# Mutating an antibody against a NYN domain protein

The target is a NYN domain-containing protein from Fischerella thermalis, possibly a single domain of it. The binder is an antibody Fv.

Target sequence: MLKTQQKQQEILVSIYWDLQNVFLNQELVNLLLAFVKSQGQIVDKKVYYNSLVLHQAAEKKNLQNLGFSCIDVPCVLKNSADNQIKSDLIDDVHKHQSPNIVILVSGDGDFANSVSVLRQLGKKVIVRGDS

Starting antibody: VH: QVQLQQSGPGLVKPSGTLSLTCAVSGASITSGYYYSWVRQSPGRGLEWIGGILFGVSTNYSPSLKSRVTMSVDQPKNQFSLHLTSVTAADTAVYYCAREGKQGSYWGQGTLVTVSS VL: DIQLTQSPSSLSVSVGDRVTITCRASQAINYNLAWYQQKPGKAPKLLLYAADVLLSGVPSRFSGSGSGTDFTLTISSLQPEDFATYYCQHLGNNNFFGGGTKVEIK

Predicted structure:
């Protein structure tokens, strides 16, 4: 039986990366992963890519080897990656083992409503863009 | 079927602007494929100029970045290349292309000569 | 900038030969490499991407290998239609091409 409050301080971190909007060379990928690990224990590591675009399809191979869940969004509709990320965020924050910190890597900033909802649920939300 | 049809002048004066247009038929340029411009000069190999993913990103070759722009005319389903301050070194066959795992589609090529 | 160095620059070969073309990147590019075939007067044709993934409709005698900096295109048994110039290309923010390898009839 564990009675200590120290186990309640475990910080769970999830990352959601829109590869279409934010391209990182390997050095920057390594820095991103180091940053994510510095925030807590990683419970979700997701990248959203378009398999119709050759350089994204090729980079998926590398990111999968780095332990990302690679979600293909080969949709013809504008903002389809954003919509998939928003859907996954809703599902993930209602899990039994939900993240305390949500890291969004996107360059377009279309997540303002999602960020507000997550903060109302007591989540820390970090938004990283290109540059 | 998907076809890329190039248009634009084949002769440009030095210090002028090279302008080419690629009309896409059989697919929408908003469909999530990457569209690019590539050139090939006589006796040299292929040189990537830049590429565009509509509504997402535009990338240019670092050596040309200060002189190149690409744009999309969505109603016409076309994308264009503009290269300013041209010199004889810019004489080449220019291609537009769409590359994807579903297929490789290239325009017919346009020889652009920069006359001195 | 990433520089791609192809070797050899040309090959004289016979139908049925095994052909090996190499592409070396100046820095690590993981799997982000494509191979193209170009015949005289024609636009280039994509053969492979992600170092070793063959496009649909490309004959199985073509294969690719490598990761990081050293990549190889192999034609297991050259056919008459395979005489062409072959280019590697880095796939990324900068899509530089290699210098090409001309495969000619002996």
């Amino acid at each position: 039986m564990l009675k200590t409050q120290q186990k309640q301080q475990e910080i769970l971190v999830s990352i959601y990366w829109d590869l279409q909007n934010v391209f990182l060379n390997q050095e920057l990928v390594n820095l991103l992963l180091a940053f994510v690990k510095s925030q807590g224990q990683i419970v979700d590591k997701k990248v959203y890519y378009n398999s119709l675009v050759l350089h994204q399809a090729a980079e998926k191979k590398n990111l999968q080897n780095l332990g990302f869940s690679c979600i293909d969004v080969p949709c013809v509709l504008k903002n389809s990656a954003d919509n998939q990320i928003k859907s996954d965020l809703i599902d993930d924050v209602h899990k039994h083992q939900s993240p305390n910190i949500v890291i969004l890597v996107s360059g377009d900033g279309d997540f303002a409503n999602s960020v507000s909802v997550l903060r109302q649920l007591g989540k820390k939300v970090i938004v990283r863009g290109d540059s | 079927q998907v076809q890329l049809q190039q248009s634009g002048p084949g002769l440009v004066k030095p210090s002028g602007t090279l302008s080419l247009t690629c009309a896409v038929s059989g697919a929408s340029i908003t469909s999530g494929y990457y569209y690019s411009w590539v050139r090939q000069s006589p006796g040299r190999g292929l040189e990537w100029i830049g590429g565009i993913l509509f509504g997402v990103s535009t990338n240019y070759s670092p050596s040309l970045k200060s002189r190149v722009t690409m744009s999309v005319d969505q109603p016409k389903n076309q994308f264009s290349l503009h290269l300013t301050s041209v010199t004889a070194a810019d004489t080449a066959v220019y291609y537009c292309a769409r590359e994807g795992k579903q297929g490789s589609y290239w325009g017919q090529g346009t020889l652009v000569t920069v006359s001195s | 900038d990433i520089q791609l160095t192809q070797s050899p620059s040309s090959l004289s070969v016979s139908v049925g030969d095994r052909v090996t073309i190499t592409c070396r990147a100046s820095q690590a590019i993981n799997y982000n490499l494509a191979w193209y075939q170009q015949k005289p007067g024609k636009a280039p044709k994509l053969l492979l991407y992600a170092a070793d993934v063959l496009l649909s409709g490309v004959p199985s005698r073509f294969s690719g290998s490598g990761s990081g900096t050293d990549f190889t295109l192999t034609i297991s048994s050259l056919q008459p239609e395979d005489f062409a110039t072959y280019y590697c290309q880095h796939l990324g923010n900068n899509n530089f091409f290699g210098g090409g390898t001309k495969v000619e009839i002996k």

The site centres on a target loop, Asn50 to Val53, and the helical stretch from Leu54 to Asn65, with Gln20, Phe23, Gln26 and Val76 nearby. Antibody residues carry H: (heavy chain) or L: (light chain), target residues have no prefix, and numbering is sequential along each chain.

All structures and outcomes here come from computation, and no affinity has been measured. Each mutant is compared with its parent, the best design so far.

## Mutant 1

Problem: A colleague expects poorer binding with valine in place of L:Asn30 and glutamate in place of L:Asn93. Do the predictions agree?

Solution: No, predicted binding is stronger, and both mutations carry forward. In CDR-L1, valine trades a hydrogen bond to Gln26 for packing against it, while still touching Asn62. In CDR-L3, the longer glutamate rests against Phe23, which asparagine only grazes. Better packing may explain the gain, but neither mutation is tested alone.

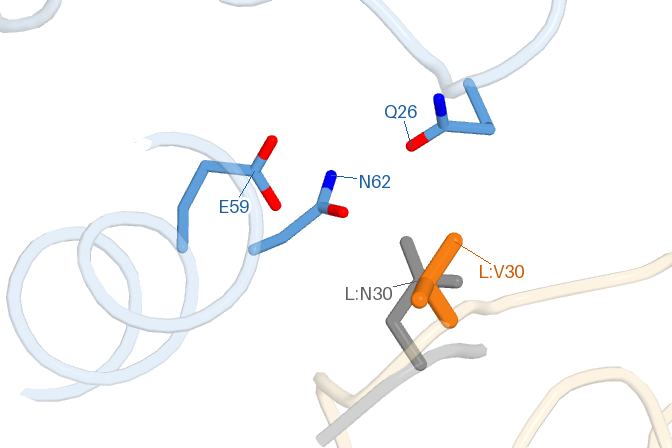
Valine (orange) in place of L:Asn30 (gray), with target Gln26, Glu59 and Asn62 in blue. Dashes in these pictures mark polar contacts in a single prediction; the discussion ignores those that don't recur across predictions.

## Mutant 2

Problem: Is histidine in place of L:Tyr31 worth keeping?

Solution: No, predicted binding declines sharply. This CDR-L1 tyrosine lies against Lys61 and Asn62 and hydrogen-bonds to Asn65. Histidine retains only the Lys61 contact, probably because it is too short to span the same stretch of helix.

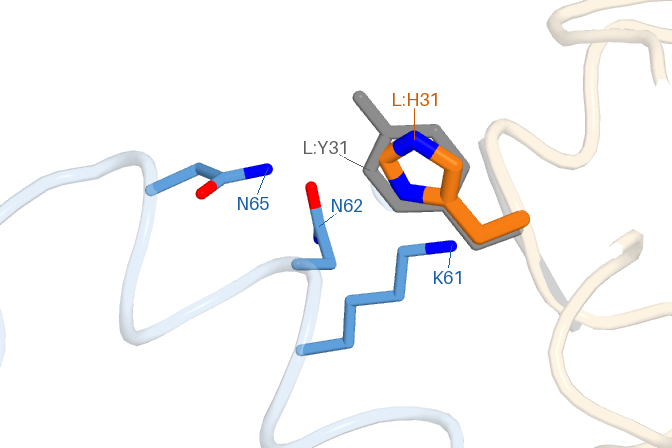
Histidine in place of L:Tyr31, with target Lys61, Asn62 and Asn65.

## Mutant 3

Problem: Do leucine in place of H:Tyr33 and phenylalanine in place of L:Tyr31 make the antibody stickier?

Solution: No, it is predicted to be far less sticky. The mutations remove the CDR-H1 ring that meets Leu52 and the hydroxyl available to Asn65. The mutant cannot be placed reliably on the target, so its contacts are unknown, and either loss could be responsible.

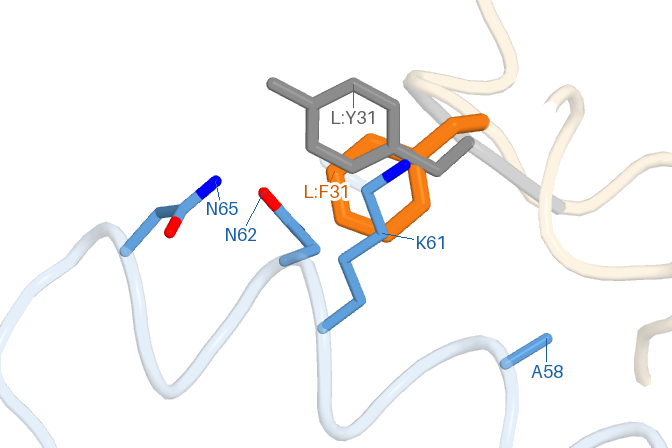
Phenylalanine in place of L:Tyr31, overlaid on the parent's pose, with target Ala58, Lys61, Asn62 and Asn65.

## Mutant 4

Problem: Suppose leucine stands in place of H:Gly100. Does the antibody become a poorer binder?

Solution: Yes, a much poorer one is predicted. This CDR-H3 glycine just brushes Leu52 and Leu54. With leucine, no dependable bound arrangement emerges, suggesting that the loop needs glycine's small size or backbone freedom.

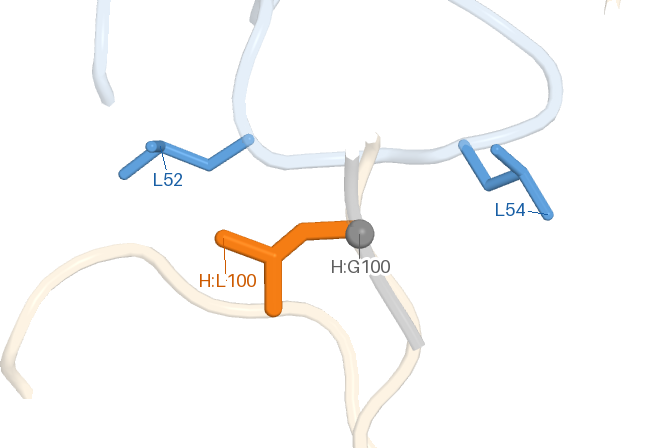
Leucine in place of H:Gly100, with target Leu52 and Leu54.

## Mutant 5

Problem: How does predicted affinity change with proline in place of H:Lys101?

Solution: Predicted affinity rises, and this mutant becomes the parent. Lysine only skims Ser51, Leu54 and Ala57, whereas proline settles against Leu52 and Leu54. A compact nonpolar ring plausibly suits these leucines better than a long charged chain, and it may also stiffen CDR-H3.

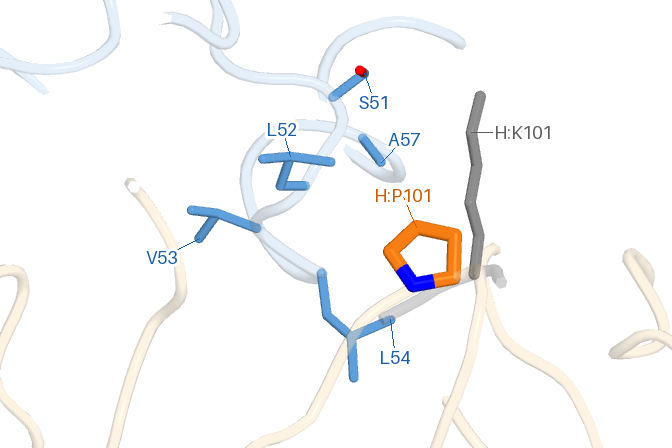
Proline in place of H:Lys101, with target Ser51, Leu52, Leu54 and Ala57.

## Mutant 6

Problem: Do isoleucines in place of H:Leu53 and L:Leu91 leave affinity intact?

Solution: No, predicted affinity drops. Both positions keep their partners: Val53 for the first, in CDR-H2, and Leu54 and His55 for the second, in CDR-L3. Elsewhere, H:Tyr34 loses His55, and L:Asn32 loses its Ala58 contact and a hydrogen bond to Glu59. Branching nearer the backbone may nudge neighbouring residues, though which isoleucine matters is unresolved.

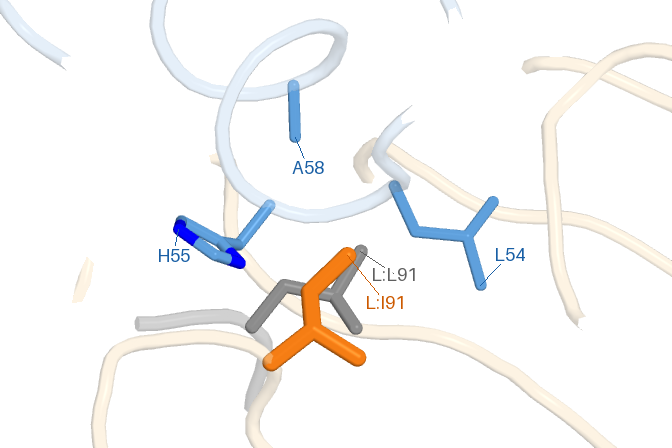
Isoleucine in place of L:Leu91, with target Leu54, His55 and Ala58.

## Mutant 7

Problem: A colleague thinks serine in place of H:Thr30 and aspartate in place of H:Gly32 weaken binding. Is that so?

Solution: Yes, predicted binding is far weaker. Serine gives up threonine's faint touch on Val76. Aspartate meets Cys75 and Val76 and hydrogen-bonds to the Val76 backbone, but glycine's backbone hydrogen bond to Asn50 disappears, as does the contact of L:Asn32 with Ala58. The new partners may draw CDR-H1 out of a better position.

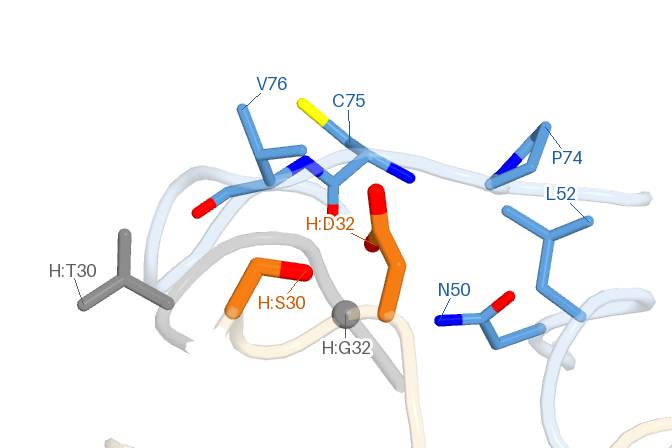
Aspartate in place of H:Gly32 and serine in place of H:Thr30, with target Asn50, Cys75 and Val76.

## Mutant 8

Problem: Would isoleucine in place of L:Gly92 be worth adopting?

Solution: No, modelled binding declines. Glycine lightly touches Phe23 and His55. Isoleucine packs against Phe23, but H:Tyr34 parts from His55 and L:Asn32 from Ala58. The added bulk in CDR-L3 may disturb the surrounding fit.

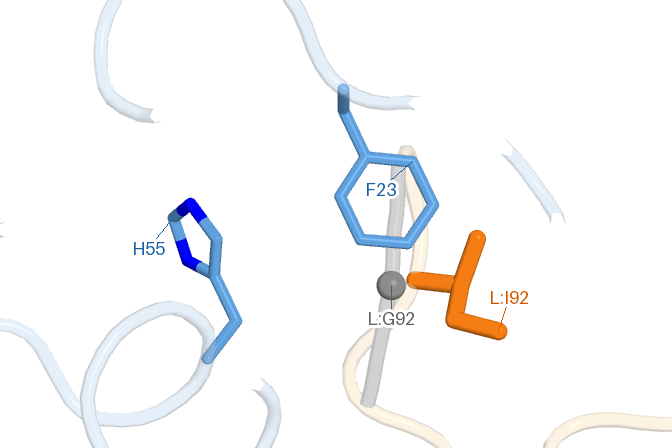
Isoleucine in place of L:Gly92, with target Phe23 and His55.

## Mutant 9

Problem: Is the antibody stickier with alanine in place of H:Gly32 and tyrosine in place of L:Glu93?

Solution: No, it is predicted to be about equally sticky, so the parent stays. Alanine preserves the backbone bond to Asn50 and adds contact with Pro74 and Cys75. Tyrosine lies against Phe23 and hydrogen-bonds to its backbone, where the current parent's glutamate makes only slight contact. These extra contacts leave the unchanged outcome unexplained.

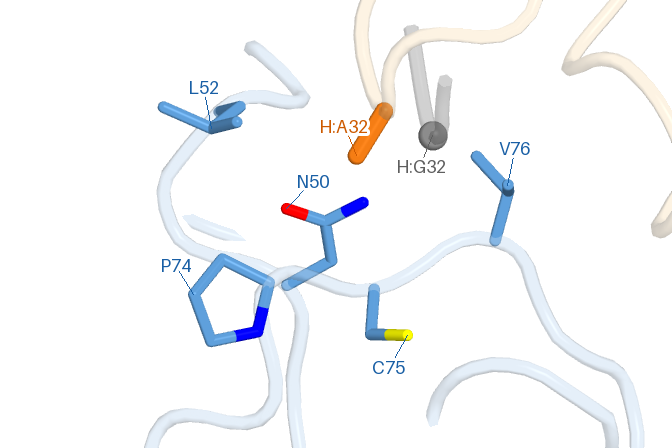
Alanine in place of H:Gly32, with target Asn50, Pro74 and Cys75.

## Mutant 10

Problem: With valine in place of H:Gly100, would the antibody be a poorer binder?

Solution: Yes, it is expected to be far poorer. Valine turns glycine's light touch on Leu52 into packing, and L:Ala50 gains packing with Lys61, so the contacts do not explain the decline. Since leucine also fares badly, the loop probably depends on glycine's shape or flexibility.

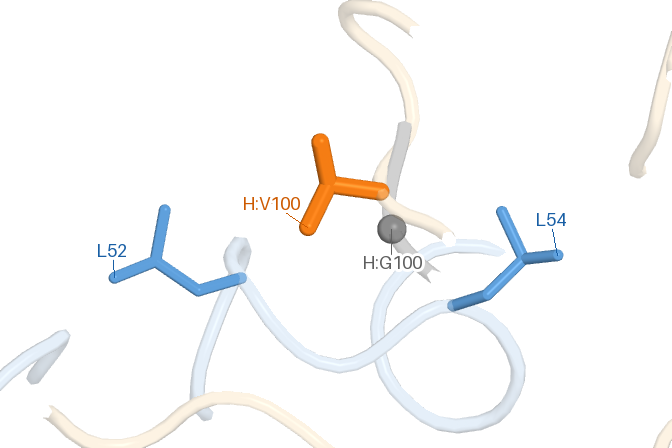
Valine in place of H:Gly100, with target Leu52 and Leu54.

## Mutant 11

Problem: Describe the change in predicted affinity with serine in place of H:Val56 and aspartate in place of L:Gly92.

Solution: Predicted affinity falls. In CDR-H2, serine grazes Gln20 just as valine does. Aspartate makes fuller contact with Phe23 than glycine, while L:Asn32 loses Ala58. The resemblance to mutant 8 suggests that a side chain at L:92 is unwelcome, although serine may contribute.

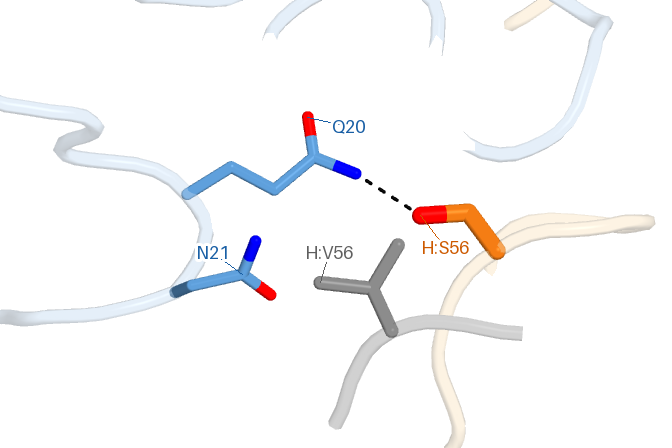
Serine in place of H:Val56, with target Gln20 and Asn21.

## Mutant 12

Problem: Is affinity preserved with tryptophan in place of H:Tyr33, alanine in place of H:Pro101 and histidine in place of L:Tyr49?

Solution: No, computed affinity drops steeply. In the parent, H:Tyr33 covers Leu52, framework residue L:Tyr49 covers Leu54 and Ala57, and H:Pro101 bridges both leucines. The mutant yields no trustworthy pose. Changing all three probably disrupts this nonpolar patch, but their separate effects are unknown.

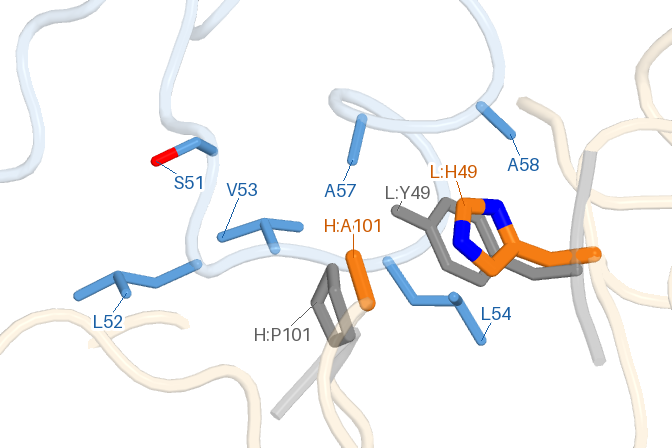
Alanine in place of H:Pro101 and histidine in place of L:Tyr49, with target Leu52, Leu54 and Ala57.

## Mutant 13

Problem: A colleague expects weaker binding from proline in place of H:Tyr33, methionine in place of H:Tyr34 and phenylalanine in place of L:Tyr31. Do you agree?

Solution: Yes, modelled binding is much weaker. Proline still meets Leu52, but methionine scarcely reaches Val53, where tyrosine engages both Val53 and His55. Phenylalanine keeps Lys61 and Asn62 without the hydrogen bond to Asn65. H:Gly32 also loses Asn50, perhaps because proline reshapes CDR-H1, and L:Asn32 loses Ala58. No single mutation can be blamed.

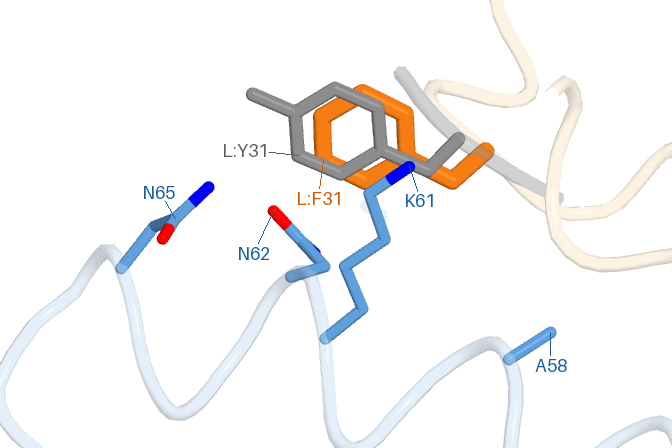
Phenylalanine in place of L:Tyr31, with target Ala58, Lys61, Asn62 and Asn65.

## Mutant 14

Problem: For binding purposes, is leucine in place of L:Asp52 worth keeping?

Solution: No, predicted binding declines greatly. This CDR-L2 aspartate forms a salt bridge with Lys61, which leucine, similar in size but uncharged, cannot make. No convincing complex emerges, suggesting that the charge pair is an important anchor.

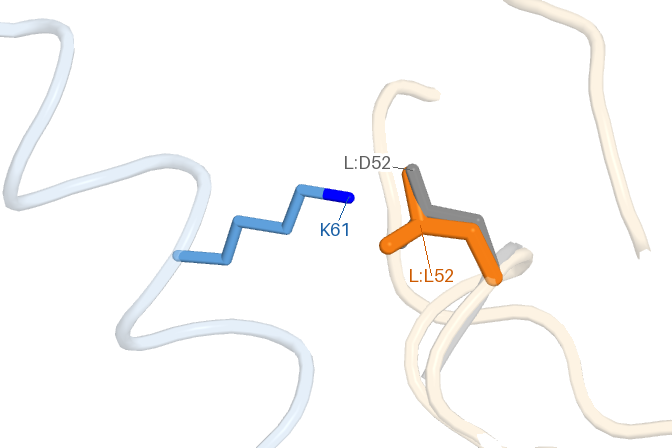
Leucine in place of L:Asp52, overlaid on the parent's pose, with target Lys61.

## Mutant 15

Problem: Does tryptophan in place of L:Tyr31 make the antibody stickier?

Solution: No, the prediction is much less sticky. Tryptophan reaches Lys61, Asn62 and Asn65 but lacks tyrosine's hydrogen bond to Asn65. H:Pro101 gains Ala57 while L:Asn32 loses Ala58. Both a smaller and a larger ring fare badly, so tyrosine's shape and hydroxyl seem to matter beyond simple aromatic character.

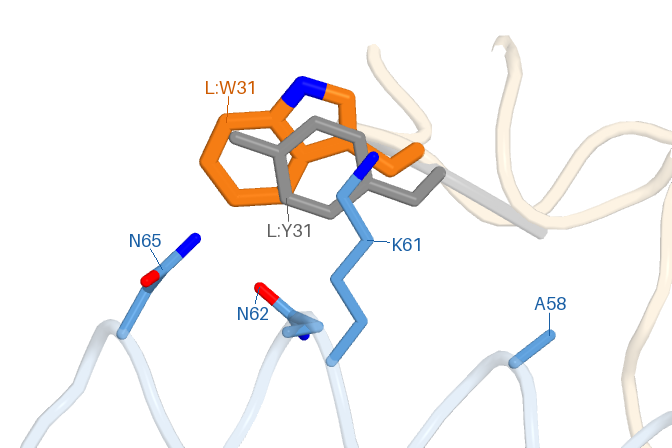
Tryptophan in place of L:Tyr31, with target Ala58, Lys61, Asn62 and Asn65.

## Mutant 16

Problem: Suppose the antibody has arginine in place of H:Tyr34, threonine in place of L:Tyr31 and tyrosine in place of L:Gly92. Is it a poorer binder?

Solution: Yes, it is predicted to be poorer. Arginine exchanges packing with Val53 and His55 for a hydrogen bond to His55, and the new tyrosine leans on Phe23. Threonine merely brushes Ala58 and Asn62, abandoning Lys61 and Asn65. H:Pro101 gains Ala57 and L:Ala50 gains packing with Lys61. Earlier mutants make both light-chain mutations plausible causes.

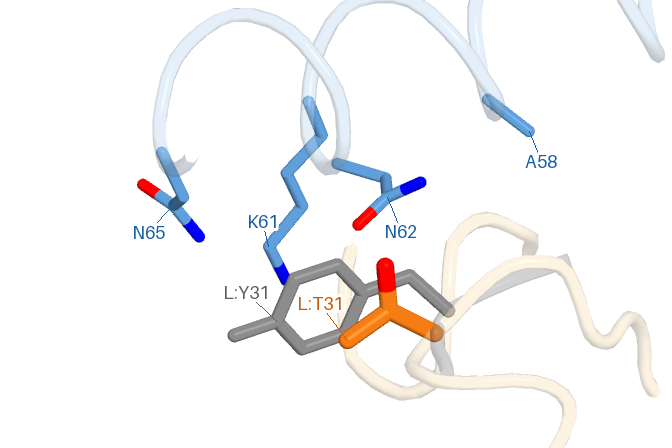
Threonine in place of L:Tyr31, with target Ala58, Lys61, Asn62 and Asn65.

## Mutant 17

Problem: What happens to predicted affinity with arginine in place of H:Tyr34, tryptophan in place of H:Tyr35 and isoleucine in place of L:Leu91?

Solution: Predicted affinity rises, and all three mutations are kept. Isoleucine retains Leu54 and His55 and adds Ala58, while H:Pro101 gains Ala57. Arginine leaves Val53 and only grazes His55, neither residue at H:35 steadily touches the target, and L:Asn32 loses Ala58 and a hydrogen bond to Glu59.

Broader nonpolar packing may outweigh these losses. However, the same arginine and isoleucine each appear in an earlier mutant with weaker predicted binding, so the gain may depend on the combination, perhaps with tryptophan acting within the antibody.

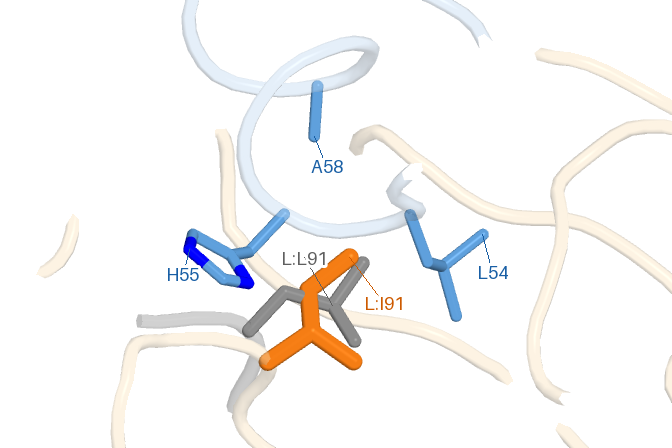
Isoleucine in place of L:Leu91, with target Leu54, His55 and Ala58.

## What this target wants

Mutant 17 is the best design overall, predicted to bind far better than the start, with moderate confidence in its modelled interface. It carries H:Arg34, H:Trp35, H:Pro101, L:Val30, L:Ile91 and L:Glu93.

Final antibody: VH: QVQLQQSGPGLVKPSGTLSLTCAVSGASITSGYRWSWVRQSPGRGLEWIGGILFGVSTNYSPSLKSRVTMSVDQPKNQFSLHLTSVTAADTAVYYCAREGPQGSYWGQGTLVTVSS VL: DIQLTQSPSSLSVSVGDRVTITCRASQAIVYNLAWYQQKPGKAPKLLLYAADVLLSGVPSRFSGSGSGTDFTLTISSLQPEDFATYYCQHIGENNFFGGGTKVEIK

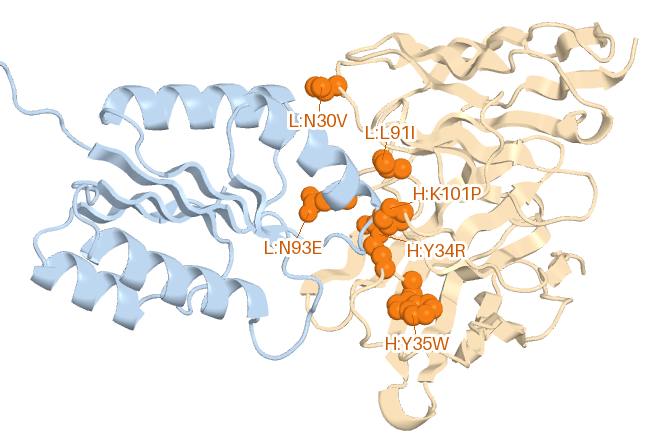
The final complex, with the target pale blue, the antibody pale orange and side chains that differ from the start as orange spheres.

The predictions favor nonpolar and aromatic cover over Leu52, Leu54, Ala57 and Ala58, supplied mainly by H:Tyr33, H:Pro101, L:Leu46, L:Tyr49 and L:Ile91, with H:Leu53 against Val53 alongside. Further along the helix, they favor the negative charge of L:Asp52 opposite Lys61, and L:Tyr31 against Lys61 and Asn62. Every mutant replacing that tyrosine fares worse, although its Asn65 hydrogen bond is absent from the final model.

They also favor keeping glycine at H:100 and L:92, the latter ending with a backbone hydrogen bond to His55, and a small residue at H:32 that preserves the bond to Asn50. They argue against adding bulk at these glycines, removing the salt bridge, or assuming that extra contacts near Phe23 and Val76 make a better design.